# Reshaping an antibody Fv against a lipoyl-binding domain

The target is a lipoyl-binding domain-containing protein from Pirellulaceae.

Target sequence: MPHVPLLLADLDLGDIPVLACSWLADQGSRVVEGDRLLEVVAGEVSVDLAAPASGRLVQRCVGPEEPLAIGQVLAVILTGDELS

Starting Fv, numbered sequentially along each chain: VH: EVQLQESGPSLVKPSQTLSLTCSVTGDSVTSNRLSWIRKFPGNKLEYMGYINPSQALVYHPSLKSRISITRDTSKNQYYLQLNSVTTEDTATYYCASDNSFVWGAGTTVTVSS VL: DIVLTQSPATLSVTPGDSVSLSCRASQSVDNKLHWYQQKSHESPRLLIKYATTRGSGIPSRFSGSGSGTDFTLSINSVETEDFGMYFCQQSYKAISTFGGGTKLEIK

Predicted complex (target, then binder):
Amino acid sequence: MPHVPLLLADLDLGDIPVLACSWLADQGSRVVEGDRLLEVVAGEVSVDLAAPASGRLVQRCVGPEEPLAIGQVLAVILTGDELS
Amino acid sequence: EVQLQESGPSLVKPSQTLSLTCSVTGDSVTSNRLSWIRKFPGNKLEYMGYINPSQALVYHPSLKSRISITRDTSKNQYYLQLNSVTTEDTATYYCASDNSFVWGAGTTVTVSS
Amino acid sequence: DIVLTQSPATLSVTPGDSVSLSCRASQSVDNKLHWYQQKSHESPRLLIKYATTRGSGIPSRFSGSGSGTDFTLSINSVETEDFGMYFCQQSYKAISTFGGGTKLEIK
């Protein structure tokens, strides 16, 4: 499948609510696996979530201050650097 | 037994980027919370930040604007980049696995003209 | 930040003495307090994790106690290889902090 979702994984920070904070990459931009995509906050801790794959960031699914759940789709990356 | 070993330059000029590598053996970089810790002259320790198995990144607030931690699963390595260094970044740098409580031996980096 | 205050800064003893090292946290860290030994030019060595659990291969003369804010590392009958630096670390917060250390030296 050429679409890879960024899912919120368990951050191993306990049962602290996680909120979206700010996007670190523009929708439509090319990203590399490991690039910072989304800043979230868990209590006082700022956590940057990284691109799970290289490709184009085609969808940013959440906005600032939105409460997030483990397993929620946060972004979609279109993979396949070489079309067909 | 997980083992960690730091490598990189021992001398960096002010305003440059400090780049260090941690080579991990005995376990996968994807199975560990992997951190960088530094010890300043005077023996004060500072926890700089970590990358966890899902590639979530947590950085010390004072460093967030200039630090980057990344990994390469094919080489079983992870990396520290610290941009715009000053002499106050002179320290011994350690990589560590938080899960196993194992540290590398450390590498001393001097920031000097 | 959670401040860890270690005392004493230096402890001079004769081999065979029993000693206690203190680490006090500025707020509760539950049991997320760990003790390390570091000798010159070596990696830190885990002694005690989670306040009371000895690390693998650590001699039984080392023991840890405490919870919350007050923690103690005890060394029963100090041996010559025990001299060096001892420090505590809290992992209660995502960003750990460390104590300033206690130097254990021969009298």

Every structure and outcome here is a computed prediction, with no affinity measurement behind it.

## Round 1: VH position 56

VH Ala56 grazes target Leu11, Val47, Asp48 and Leu49. What does the swap VH p.Ala56Val do?

The design ranks far worse than the start, which remains the current lead. No reliable complex emerges, so there are no contacts to explain the drop.

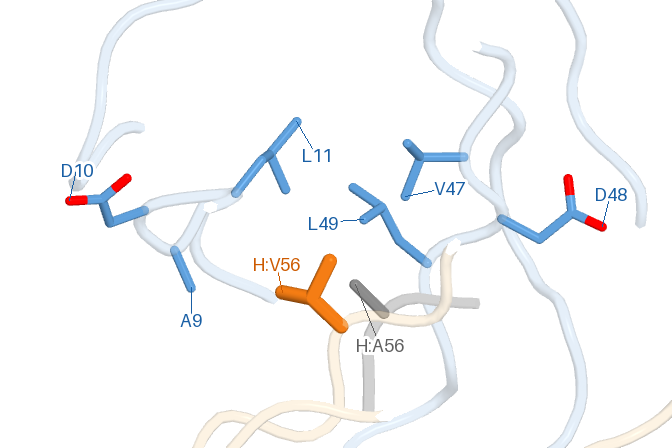
VH p.Ala56Val near target Leu11, Val47 and Leu49, with the old side chain gray, the new one orange and target residues blue. Only one of the repeated predictions is pictured each time, with dashes for its possible hydrogen bonds; the text goes by what most predictions agree on, which may be fewer bonds.

## Round 2: VH positions 56 and 59

VH Tyr59 rests against target Arg36 and hydrogen-bonds to it. What if it changes along with the lightly engaged Ala56, in VH p.Ala56Ile/p.Tyr59Lys?

Predicted binding is about level, and the lead stays. VH Ile56 meets target Leu11 and Leu49. VH Lys59 bonds backbone to backbone with target Ser46 and takes over VH Lys64's salt bridges to target Glu39 and Asp48, perhaps an even trade. Since isoleucine fits here, bulk alone seems not to explain the valine result.

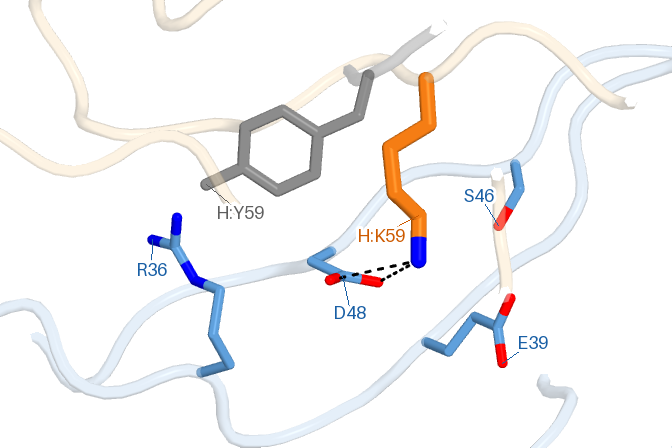
VH p.Tyr59Lys with target Arg36, Glu39, Ser46 and Asp48.

## Round 3: VH position 54

VH Ser54 just reaches target Ala9. How does a long, positive side chain fare, in VH p.Ser54Arg?

It scores far below the current lead, with no dependable binding geometry. Although the target is acidic, this turn of CDR-H2 may not accommodate arginine.

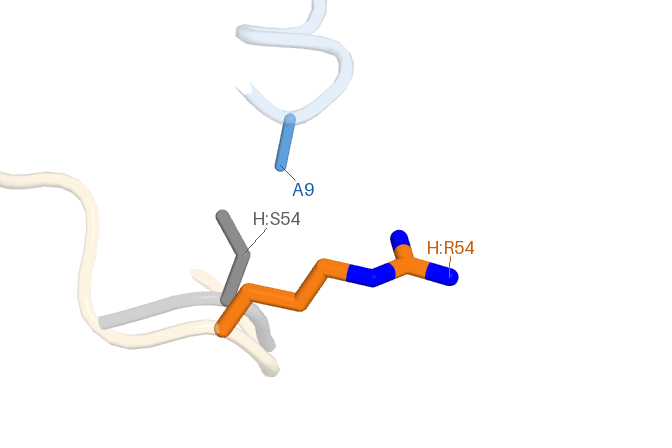
VH p.Ser54Arg beside target Ala9.

## Round 4: VH positions 57 and 58

VH Leu57 lies against target Asp48, their backbones hydrogen-bonded, while VH Val58 sits on target Val45 and Val47. What follows from VH p.Leu57His/p.Val58Ile?

Predicted binding is much weaker, and the Fv cannot be placed with confidence. Pairing with this target strand may be sensitive to side-chain shape or polarity, but either swap could be responsible.

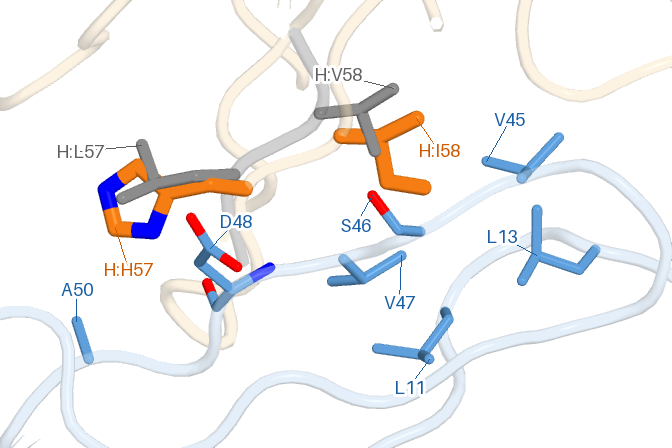
VH p.Leu57His/p.Val58Ile with target Val45, Val47 and Asp48.

## Round 5: VH positions 50 and 56

VH Tyr50 skims target Leu13, and VH Ala56 skims target Leu11 and the nearby strand. What happens when both become charged, in VH p.Tyr50Lys/p.Ala56Glu?

The pair ranks worse. VH Lys50 finds no lasting partner, VH Glu56 lies against target Leu11, Val47 and Leu49, and VH Ile67 loses its backbone hydrogen bond to target Arg36. Placing a carboxylate among hydrophobic groups is one plausible cost.

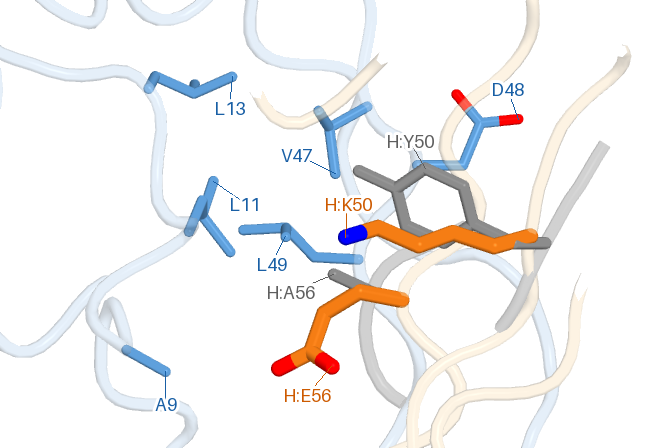
VH p.Tyr50Lys/p.Ala56Glu with target Leu11, Leu13, Val47 and Leu49.

## Round 6: VH positions 52 and 58

VH Asn52 brushes target Asp10 and Leu11, and VH Val58 covers target Val45 and Val47. Where do the smaller residues of VH p.Asn52Ser/p.Val58Ala leave the design?

It scores far below the lead and yields no trustworthy complex. Lost hydrophobic cover for the target valines could be the reason, though the swaps are not separated.

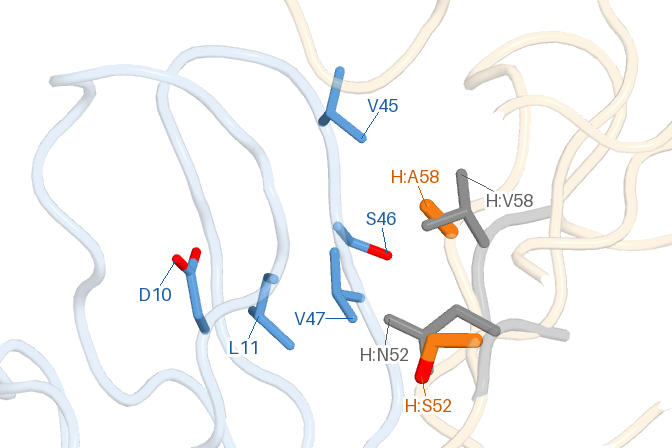
VH p.Asn52Ser/p.Val58Ala with target Asp10, Leu11, Val45 and Val47.

## Round 7: VH positions 54 and 55

VH Ser54 lies at the edge of target Ala9, and VH Gln55 lightly meets target Glu33, Gly34, Asp48, Ala50 and Ala51. What comes of VH p.Ser54Gly/p.Gln55Pro?

This variant ranks far worse, its placement uncertain. Glycine loosens a backbone, while proline restricts it and removes an amide hydrogen, so either might distort the turn.

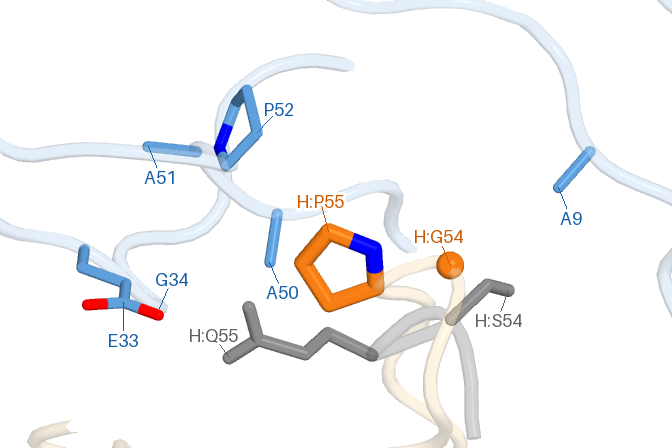
VH p.Ser54Gly/p.Gln55Pro with target Ala9, Glu33, Gly34 and Ala50.

## Round 8: VH position 57

VH Leu57 leans on target Asp48 and pairs with its backbone. How does VH p.Leu57Met compare?

Predicted binding is much stronger, making this the current lead. VH Met57 keeps those interactions and also reaches target Ala50, against which VH Gln55 now settles too. The longer, unbranched side chain probably follows the strand's surface more easily than leucine.

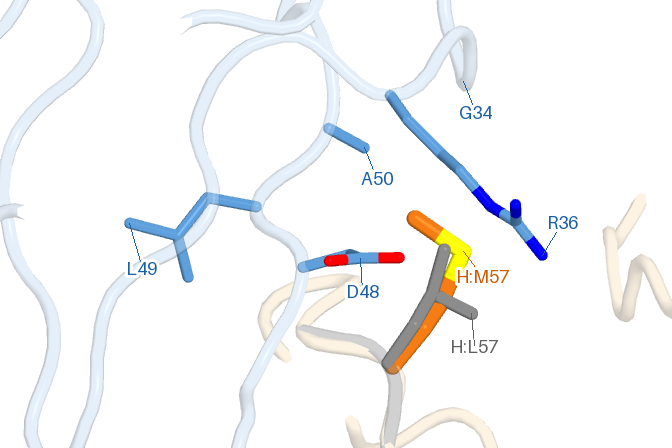
VH p.Leu57Met with target Arg36, Asp48 and Ala50.

## Round 9: VH positions 55 and 57

VH Gln55 and Met57 now share target Ala50, with the methionine also holding target Asp48. What is the effect of VH p.Gln55Pro/p.Met57Ala?

The design falls far below the new lead, without a credible docking arrangement. Alanine lacks methionine's reach, and proline may strain the turn, so both are suspects.

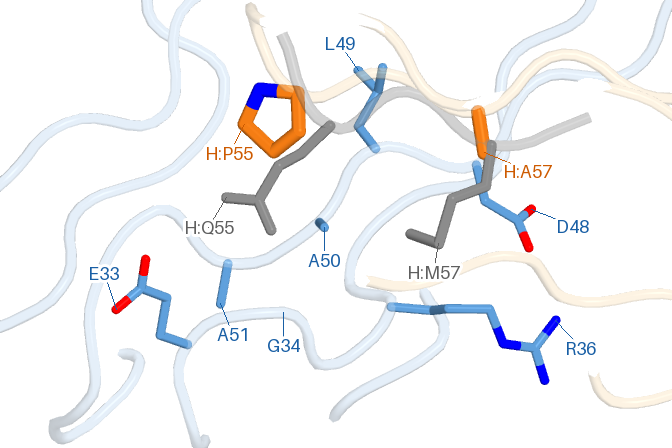
VH p.Gln55Pro/p.Met57Ala with target Glu33, Asp48 and Ala50.

## Round 10: VH positions 50 and 59

VH Tyr50 grazes target Leu13, while VH Tyr59 lies against and hydrogen-bonds to target Arg36. What does removing both hydroxyls do, through VH p.Tyr50Phe/p.Tyr59Leu?

The ranking hardly moves, and the lead is kept. VH Phe50 has no persistent contact, and VH Leu59 still touches target Arg36, now joined by VH Met57. VH Arg33 bonds to the backbone of target Asp12, and VL Lys93 forms a salt bridge with target Glu44. These gains may offset the missing hydrogen bond.

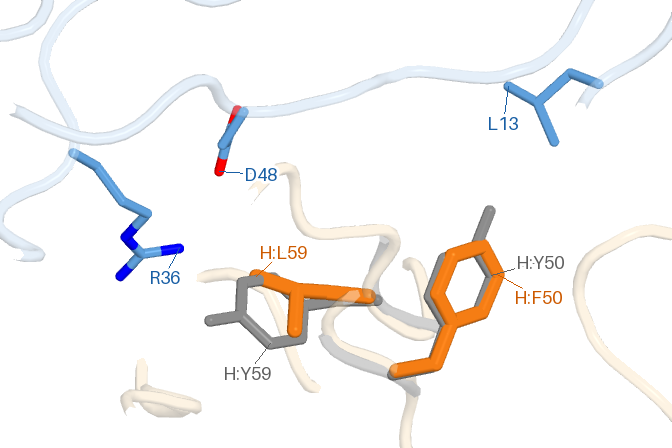
VH p.Tyr50Phe/p.Tyr59Leu with target Leu13, Arg36 and Asp48.

## Round 11: VL position 94

In CDR-L3, VL Ala94 rests on target Val45. What happens without its methyl group, in VL p.Ala94Gly?

It scores about level with the lead and is not carried forward. VL Gly94 bonds backbone to backbone with target Leu13, and VH Tyr50 bonds to the backbone of target Leu11. However, VH Val58 exchanges target Val45 for Leu13, and VH Tyr59 releases target Arg36. The interface seems to shift into a comparable arrangement.

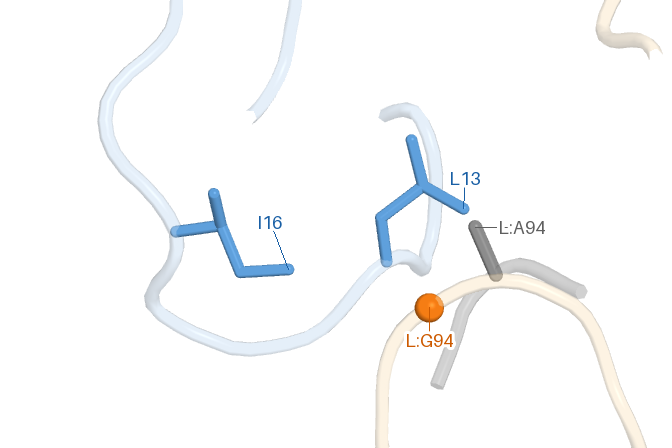
VL p.Ala94Gly with target Leu13 and Ile16, the old binder overlaid on the new pose.

## Round 12: VH position 57

VH Met57 lies across target Asp48 and Ala50. How does a positive charge beside that aspartate fare, in VH p.Met57Lys?

Predicted binding is far weaker, and no convincing complex forms. Together with the leucine, histidine and alanine variants, this suggests that the position needs a sizeable nonpolar side chain more than a complementary charge.

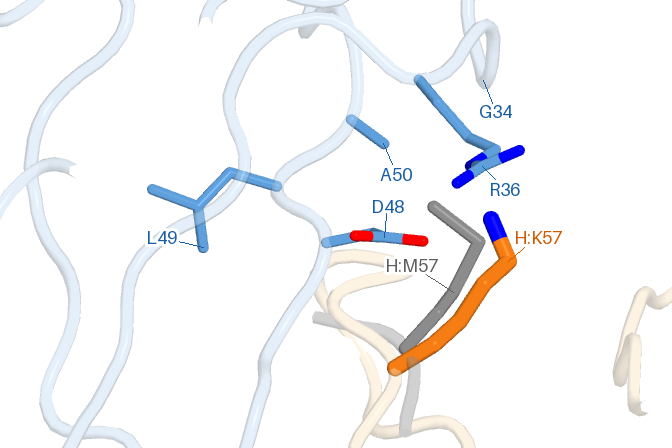
VH p.Met57Lys with target Arg36, Asp48 and Ala50.

## Round 13: VH position 52 and VL position 93

In the current lead, neither VH Asn52 nor VL Lys93 touches the target consistently. What does VH p.Asn52Leu/VL p.Lys93Pro bring?

It ranks better, and both swaps join the lead. VH Leu52 nestles against target Leu11, VL Pro93 brushes target Asp12, Leu13 and Val45, and VH Gln55 gains a hydrogen bond to target Glu33. The hydrophobic match between leucines may help, as might a stiffer CDR-L3.

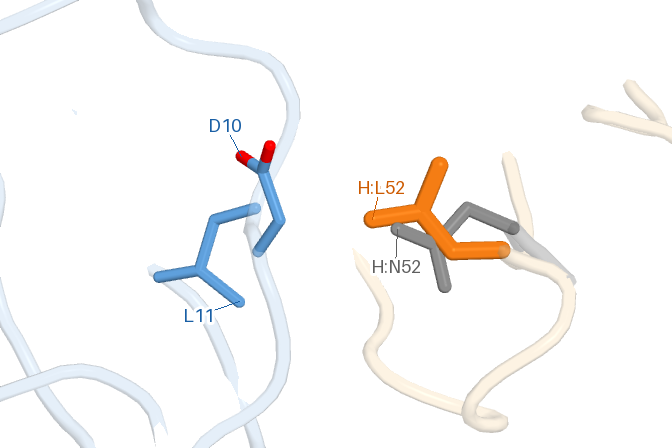
VH p.Asn52Leu with target Asp10 and Leu11.

## Round 14: VL positions 91 and 93

VL Ser91 has no regular target partner, and VL Pro93 only skims target Asp12, Leu13 and Val45. What changes with VL p.Ser91Thr/p.Pro93Lys?

Predicted binding is essentially unchanged, so the lead stands. VL Thr91 stays unengaged, and VL Lys93 just reaches target Glu44. This hints that VH Leu52 matters more than the proline in round 13, although the threonine clouds the comparison.

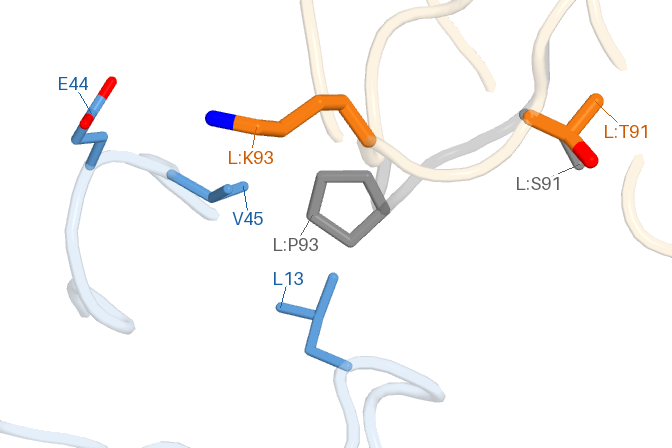
VL p.Ser91Thr/p.Pro93Lys with target Leu13, Glu44 and Val45.

## Round 15: VH position 55 and VL position 94

VH Gln55 hydrogen-bonds to target Glu33, and VL Ala94 sits on target Val45. Where does VH p.Gln55Tyr/VL p.Ala94Gly land?

It scores above the current lead and replaces it. VH Tyr55 spreads over target Glu33, Gly34 and Ala50, pairing backbones with that alanine, and VL Gly94 pairs backbones with target Asp12. VH Tyr50 engages target Leu11 and Asp12, while VH Val58 moves from target Val45 to Leu13. VH Met57 gives up target Ala50, and VH Lys64 its salt bridge to target Glu39.

Glycine alone is neutral on an earlier lead, so the gain probably reflects the broad aromatic ring or the two swaps cooperating.

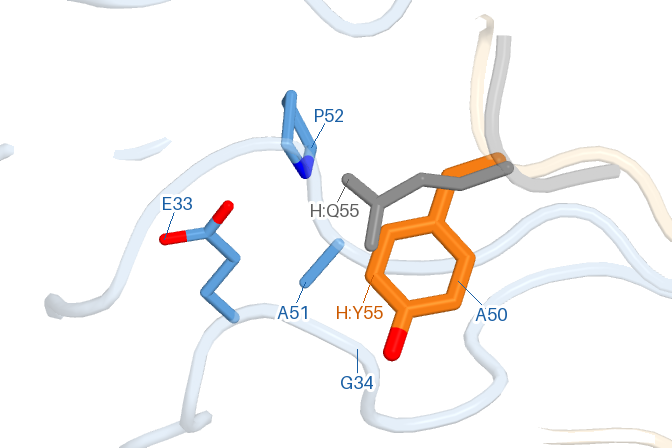
VH p.Gln55Tyr with target Glu33, Gly34 and Ala50.

## Round 16: VH positions 56 and 58

VH Ala56 still grazes target Leu11 and the strand, while VH Val58 contacts target Leu13 and Val47. How does VH p.Ala56Met/p.Val58Arg rank?

It ranks far worse, with the binding geometry unresolved. A large charged group probably suits those hydrophobic neighbors poorly, though the methionine may contribute.

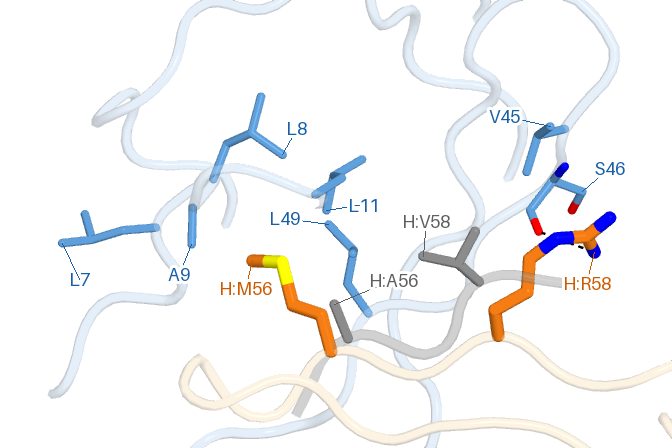
VH p.Ala56Met/p.Val58Arg with target Leu11, Val45 and Leu49.

## Round 17: VL positions 93 and 94

VL Pro93 now presses on target Leu13 and Gly14, and VL Gly94 bonds to the backbone of target Asp12. What results from VL p.Pro93Ser/p.Gly94Leu?

Predicted binding is much weaker, and the lead holds. VL Ser93 makes no stable contact, while VL Leu94 touches target Leu13 and Val45 without the backbone bond. VH Arg33 loses its salt bridge to target Asp12, and VH Tyr50 lets go of target Leu11 and Asp12. VH Met57 and Lys64 regain some earlier contacts, but these apparently cannot make up for losing hold of the target loop.

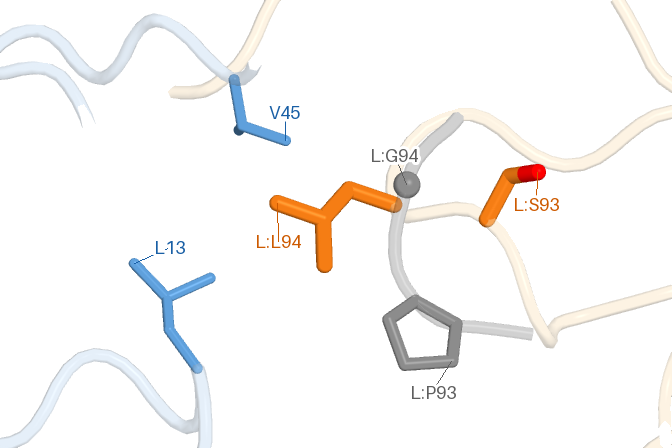
VL p.Pro93Ser/p.Gly94Leu with target Leu13 and Val45, the old binder overlaid on the new pose.

## What this target wants from a binder

The best design comes from round 15. It carries VH p.Asn52Leu/p.Gln55Tyr/p.Leu57Met and VL p.Lys93Pro/p.Ala94Gly, ranks far better than the start, and has a confidently predicted interface.

Final Fv: VH: EVQLQESGPSLVKPSQTLSLTCSVTGDSVTSNRLSWIRKFPGNKLEYMGYILPSYAMVYHPSLKSRISITRDTSKNQYYLQLNSVTTEDTATYYCASDNSFVWGAGTTVTVSS VL: DIVLTQSPATLSVTPGDSVSLSCRASQSVDNKLHWYQQKSHESPRLLIKYATTRGSGIPSRFSGSGSGTDFTLSINSVETEDFGMYFCQQSYPGISTFGGGTKLEIK

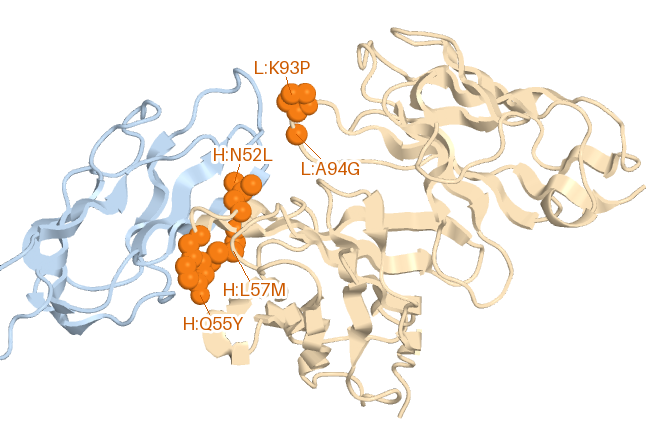
The final complex, with the target pale blue, the binder pale orange and side chains that differ from the start as orange spheres.

The predictions favor a CDR-H2 that runs along the target strand, with the backbones of VH 55, 57 and 59 bonded to target Ala50, Asp48 and Ser46. Flexible, nonpolar methionine at VH 57 has the clearest support. Leucine at VH 52 and tyrosine at VH 55 also appear favored, though each arrives with another swap. Valine seems safest at VH 58, as do serine at VH 54 and alanine at VH 56, while VH 59 is more tolerant.

They also favor holding the target loop from Leu11 to Gly14, through a positive charge at VH Arg33, hydrogen bonding by VH Tyr50, and a compact VL Pro93 and Gly94 that let the backbones approach.

The models disfavor valine at VH 56, arginine at VH 54 and lysine at VH 57, so adding positive charge is no shortcut against this acidic target. On the less certain evidence of paired swaps, they also argue against proline at VH 55, charge facing the hydrophobic patch at VH 56 or 58, and bulk at VL 94.